Student: The target is a phage integrase SAM-like domain-containing protein from Bacilli.

Target sequence: MSKRPRLFAGYFLEWIETYKVGAIRDISVSKYYIAHKHLTEICPDLTIDKLDRKAYQSILNEYALTHERQTTMDFHHQIGSCVRDMYHEGLIKRDPTYKAMK

Starting minibinder: MSDAEFFGFESDEEFDAVRSEFSSEFEEAVSRDVESEDEYESIFLSTQERVIRRFSARQRRALYRAFYADFSEMSEERRRRR

Structure prediction before any mutation:
Amino acid sequence: MSKRPRLFAGYFLEWIETYKVGAIRDISVSKYYIAHKHLTEICPDLTIDKLDRKAYQSILNEYALTHERQTTMDFHHQIGSCVRDMYHEGLIKRDPTYKAMK
Amino acid sequence: MSDAEFFGFESDEEFDAVRSEFSSEFEEAVSRDVESEDEYESIFLSTQERVIRRFSARQRRALYRAFYADFSEMSEERRRRR
Repeated sequence: MSKRPRLFAGYFLEWIETYKVGAIRDISVSKYYIAHKHLTEICPDLTIDKLDRKAYQSILNEYALTHERQTTMDFHHQIGSCVRDMYHEGLIKRDPTYKAMK
Repeated sequence: MSDAEFFGFESDEEFDAVRSEFSSEFEEAVSRDVESEDEYESIFLSTQERVIRRFSARQRRALYRAFYADFSEMSEERRRRR
């Protein structure tokens, strides 16, 4: 019964706390926290069940309006790591990150 | 035992003093007109590293979390003004 759809931004924060804190250098975790901040600004209401390839690319495009190319690539790698884990765990049916990178 | 003491600080007051040090250093570093989001975030990361250098790994873990919360508040305030 859980059973409102989970917000992606909320899941991403839990994922940071579960899998990154203690596992990688603390400065690297800080960069994941900054990425979380941007998700709450760009797509606060996006649920996991609506996280498809179009939604994922839209997040990257919005982020890129205010950040340089390399920083956008870093953001993609950070949130994409979480999204690929979600795909591999079966939380989403397709990998939204496929061919999203530039 | 307080949460601050659990992470290796003498007291909550010491922990909060470090947070104040971060906020003061960061606000000074961005007091000039910083327009770029990349630069603003870079200043946050560099200020964080400068302040945190003298602390143990256990202390740093608590500080990174607190600094992110403080940065988020300051960032929201900055965005509202723009």

All structures and changes in binding here are predicted, not measured. Should the binder's A57K mutation make it bind worse than the starting baseline?

Tutor: No, predicted binding is about the same, so the baseline stays. On helix 4, A57 only grazes target D26, and lysine finds no lasting partner.

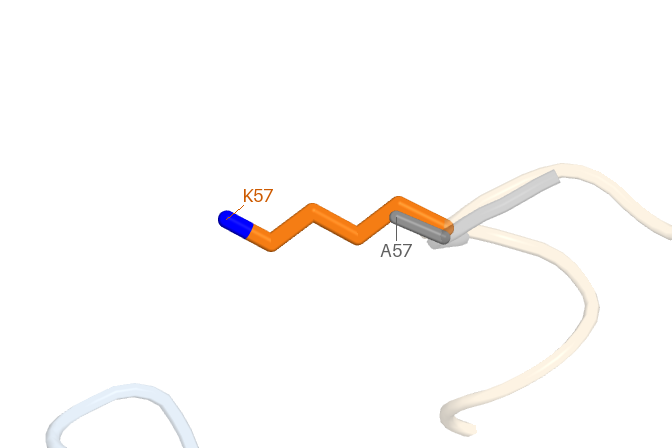
A57K, with the old side chain gray and the new orange; target residues, otherwise blue, are too distant to appear. Only one of the repeated predictions is pictured each time, with dashes for its possible hydrogen bonds; only those that persist from model to model count as bonds in the text.

Student: Does E37A gain or lose affinity?

Tutor: Neither, as modelled, so we keep E37. This helix 3 glutamate rests against target T66 and H67. Alanine still reaches H67, suggesting the charge adds little here.

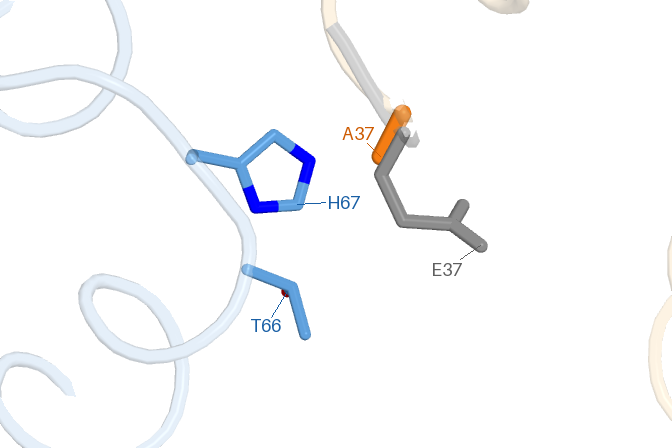
E37A beside target T66 and H67.

Student: Is Y64K harmful or helpful?

Tutor: Neither, by prediction, and it is not kept. The helix 4 tyrosine lies against target D26, I27 and S30, while lysine touches only D26, hydrogen bonding to its backbone. Elsewhere, binder R60 gains a salt bridge to D26 and binder E49 loses target I27, among other shifts that may cancel out.

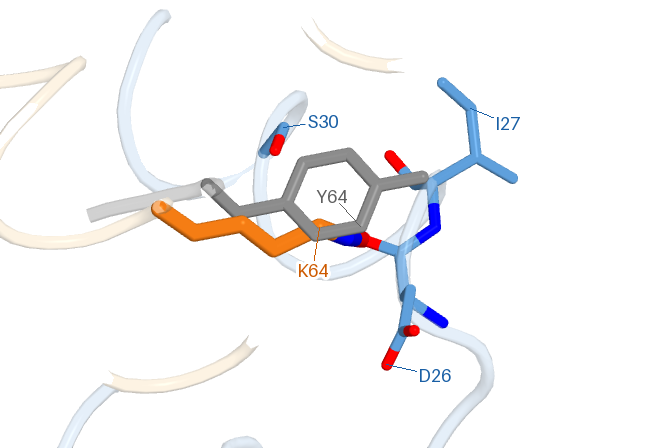
Y64K with target D26, I27 and S30.

Student: Does R65N strengthen the binder's hold?

Tutor: No, predicted binding gets far weaker. R65 on helix 4 forms a salt bridge with target E17, which short, neutral asparagine cannot reproduce. The candidate has no reliable placement on the target, so that explanation is an inference.

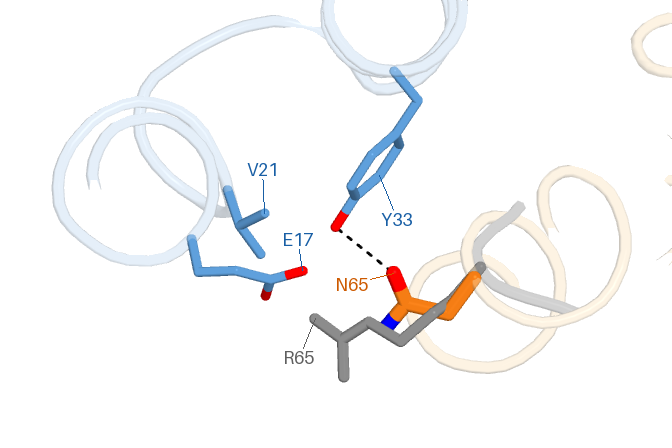
R65N near target E17, V21 and Y33.

Student: Is binding enhanced by E49R with Y68H?

Tutor: No, it is predicted to be greatly diminished, with the binder's position uncertain. E49 on helix 3 touches target I27. Y68 on helix 4 nestles against target Y33 and K37, hydrogen bonding to their backbones and to H36. Histidine may not span that network, but either mutation could be responsible.

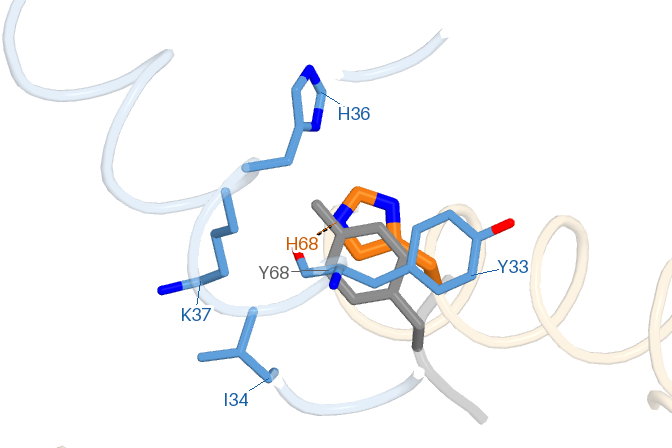
Y68H with target Y33, I34, H36 and K37.

Student: Assume F44Y is introduced. Is binding predicted to drop?

Tutor: No, it is predicted to rise, and this candidate becomes the baseline. Both rings sit against target I34 from helix 3. Tyrosine preserves the aromatic packing and adds a hydroxyl, but the contacts do not explain the gain.

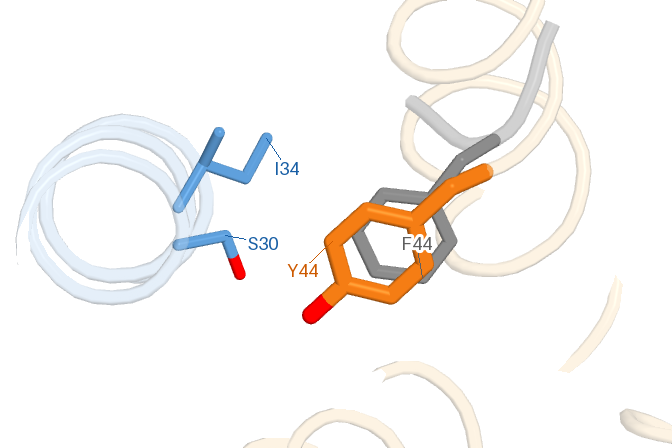
F44Y beside target S30 and I34.

Student: Should F71Q bind worse than this baseline?

Tutor: Yes, far worse in the prediction, with no dependable docking. F71 on helix 4 leans on target K37. Its ring probably covers the lysine's hydrocarbon stem, a job that polar glutamine suits poorly.

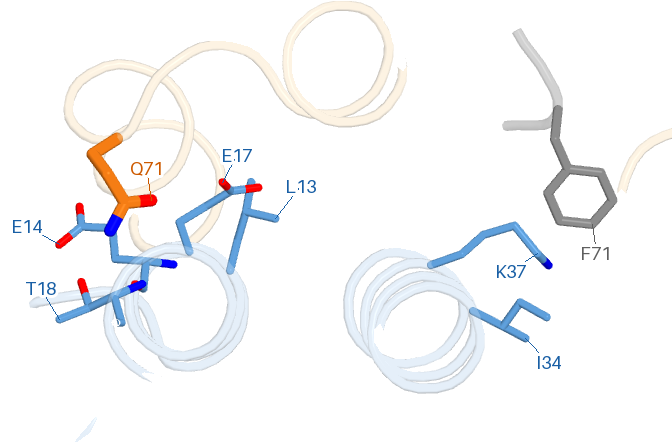
F71Q laid onto the earlier design's pose, with target residues including E17, I34 and K37.

Student: Tell me whether R65Y gains or loses affinity.

Tutor: It loses a great deal of computed affinity, and no clear binding arrangement emerges. Tyrosine has bulk but no positive charge for target E17, so size alone seems insufficient.

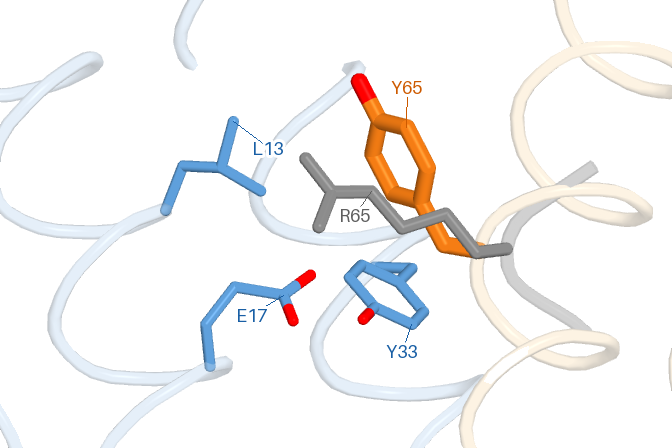
R65Y near target L13, E17 and Y33.

Student: Would E41G help or harm the binder?

Tutor: It is expected to do severe harm, leaving the complex poorly defined. The binder's E41, on helix 3, touches target I34 and hydrogen bonds to H38 and H67. Glycine removes the side chain and may also loosen the helix.

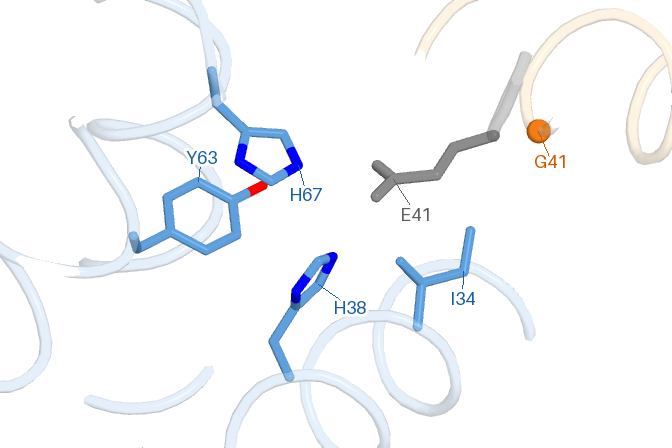
E41G overlaid on the earlier design's pose, with target I34, H38, Y63 and H67.

Student: Does Y68Q tighten the hold on the target?

Tutor: No, modelled binding is much weaker, without a trustworthy orientation. Glutamine can hydrogen bond, but probably cannot match the ring's packing and reach around target Y33, H36 and K37. This time the loss traces to position 68 alone.

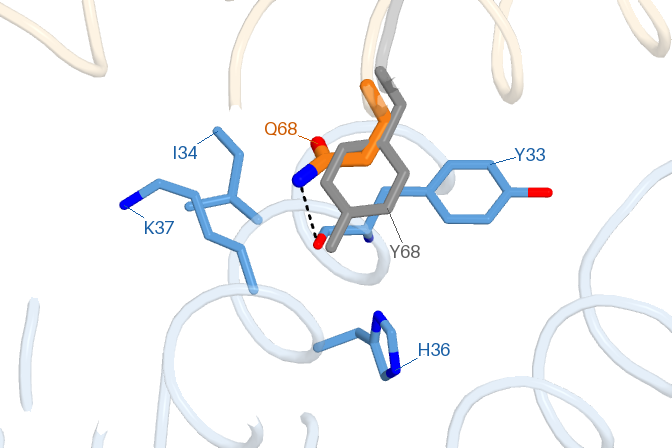
Y68Q among target Y33, I34, H36 and K37.

Student: Do L45W and Q48T together enhance binding?

Tutor: No, predicted binding is sharply diminished, and the fit is unresolved. On helix 3, L45 sits among target I27, S30, K31 and I34, while Q48 hydrogen bonds to S30. Tryptophan may crowd that space and threonine may fall short, but their effects cannot be separated.

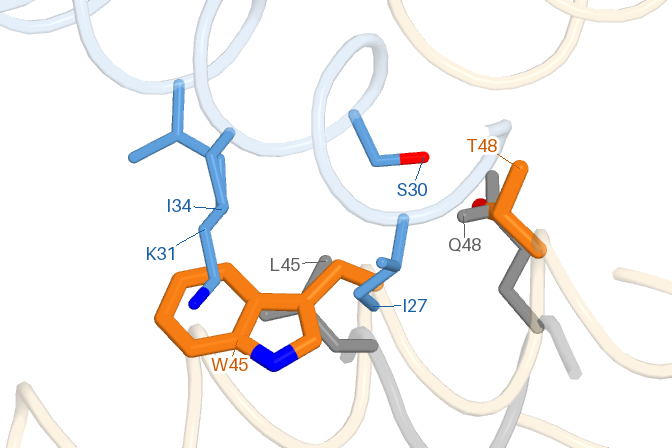
L45W and Q48T with target I27, S30, K31 and I34.

Student: With R65M, is binding predicted to drop?

Tutor: Yes, steeply, and the binder cannot be placed with confidence. Methionine is long and flexible but uncharged. Together with asparagine and tyrosine, it suggests that pairing with the charge of target E17 matters.

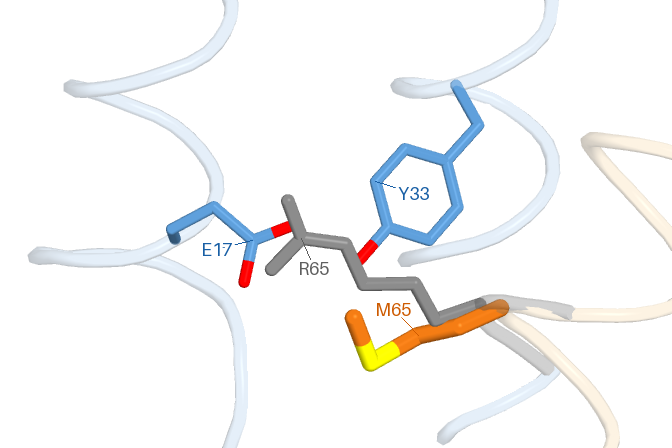
R65M beside target E17 and Y33.

Student: Should Y64G bind worse than the baseline?

Tutor: No, it is expected to bind better, and it joins F44Y in the baseline. Tyrosine here contacts target D26 and I27, whereas glycine merely brushes Y33. The contacts do not explain the improvement, and the earlier lysine also removes the ring without any gain.

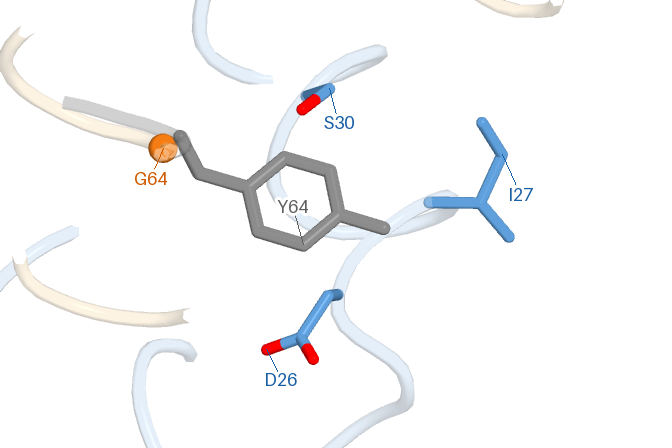
Y64G with target D26, I27 and S30.

Student: Is affinity gained or lost with F71Y?

Tutor: Lost, according to the prediction, so F71 stays. Tyrosine gives up the steady contact with target K37, although binder S72 now touches that lysine. As with glutamine, added polarity seems unwelcome here.

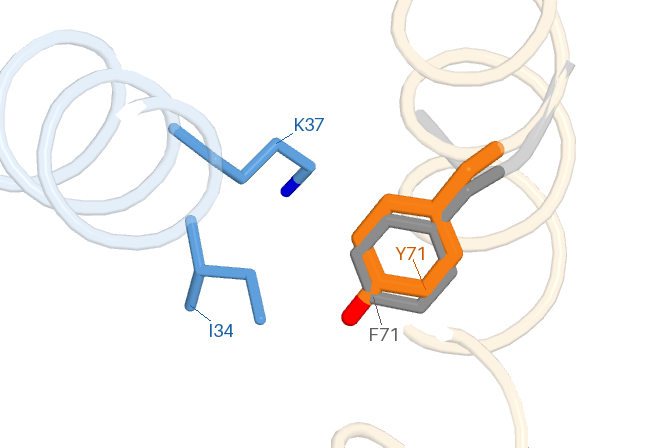
F71Y near target I34 and K37.

Student: Is E37F helpful or harmful?

Tutor: Harmful, as computed. The side chain trades target H67 for H38. Binder E41 also loses its hydrogen bond to H67, and binder D38 parts from both target T71 and the like-charged E68. Since alanine is tolerated earlier, the ring's bulk is a likelier cause than the missing charge.

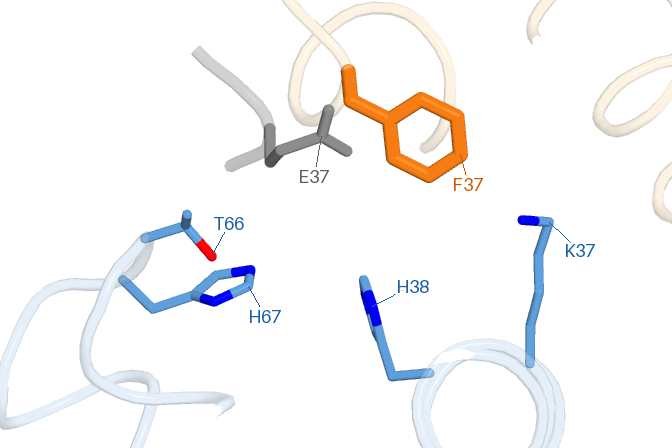
E37F with target K37, H38, T66 and H67.

Student: Does combining Y68R and S72V strengthen binding?

Tutor: No, predicted binding weakens drastically, with no convincing bound structure. S72 on helix 4 only skims target K37, while Y68 holds the network around Y33, H36 and K37. Given Y68Q, losing tyrosine is the likelier cause, though valine may contribute.

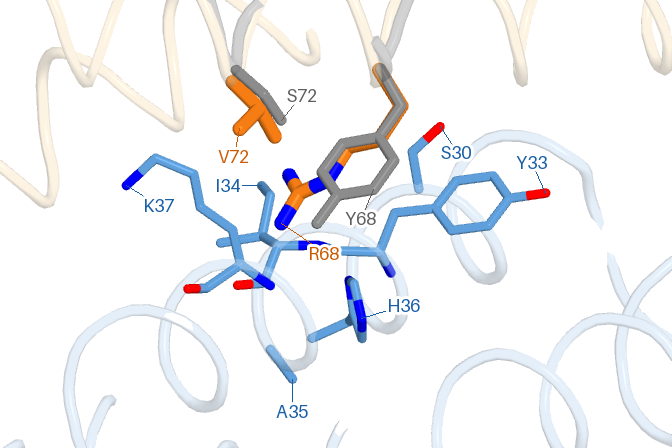
Y68R and S72V laid onto the earlier design's pose, with target residues including Y33, H36 and K37.

Student: Is binding enhanced by S31G with G64L?

Tutor: Yes, predicted binding is enhanced, and both mutations enter the baseline. Binder position 31, in a loop, has no stable target contact either way. Where G64 hardly reaches target Y33, leucine rests on D26 and V29. Elsewhere, binder D38 leaves the like-charged target E68, while binder E41 loses H67 and L45 loses I27. Leucine's packing and preference for helices plausibly help, but neither mutation is tested alone.

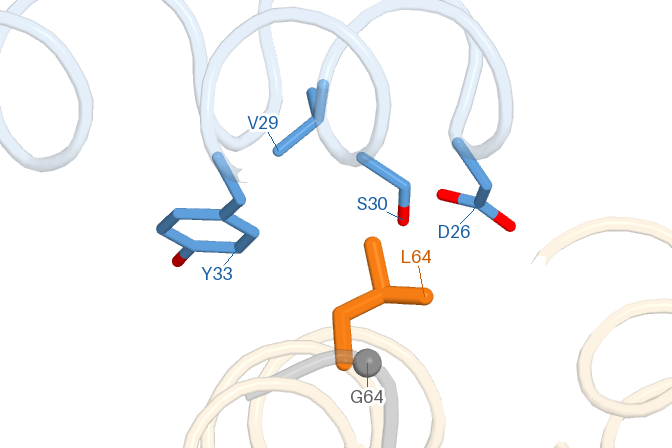
G64L with target D26, V29, S30 and Y33.

Student: Suppose A57K is added to this baseline. Is binding predicted to drop?

Tutor: No, it is predicted to stay about level, so A57 remains. Alanine has no persistent partner and lysine only just reaches target G22, consistent with a position at the interface's edge.

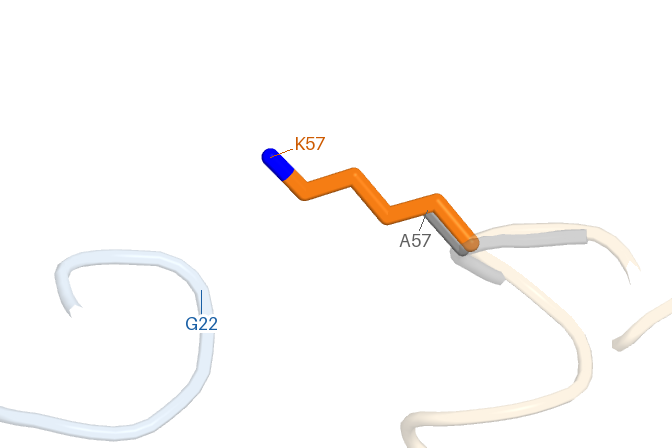
A57K near target G22.

Student: Which candidate is best overall?

Tutor: The one carrying S31G, F44Y and Y64L, which is predicted to bind far better than the start, with a confidently modelled interface.

Its sequence: MSDAEFFGFESDEEFDAVRSEFSSEFEEAVGRDVESEDEYESIYLSTQERVIRRFSARQRRALLRAFYADFSEMSEERRRRR

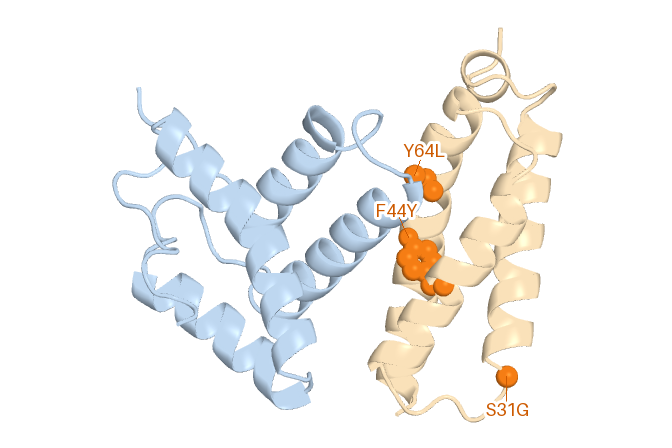
The final complex, with the target pale blue, the binder pale orange and side chains that differ from the start as orange spheres.

Student: What does this target want from a binder?

Tutor: On helix 4, the predictions favor a positive arginine at 65 for target E17, tyrosine at 68 for packing and hydrogen bonds around Y33, H36 and K37, and nonpolar phenylalanine at 71 against K37. Position 64 is more permissive, with leucine against target D26 and V29 doing best, alongside S31G. Binder R60 and R79 form salt bridges to target D26 and E41, though no mutation tests them.

On helix 3, they favor glutamate at 41 for target H38 and tyrosine at 44 against S30 and I34. They also favor keeping the binder's hydrophobic L45 and hydrogen-bonding Q48, tested only as a pair.

They discourage uncharged replacements at 65, losing tyrosine at 68, added polarity at 71, glycine at 41, a bulky ring at 37, and L45W combined with Q48T.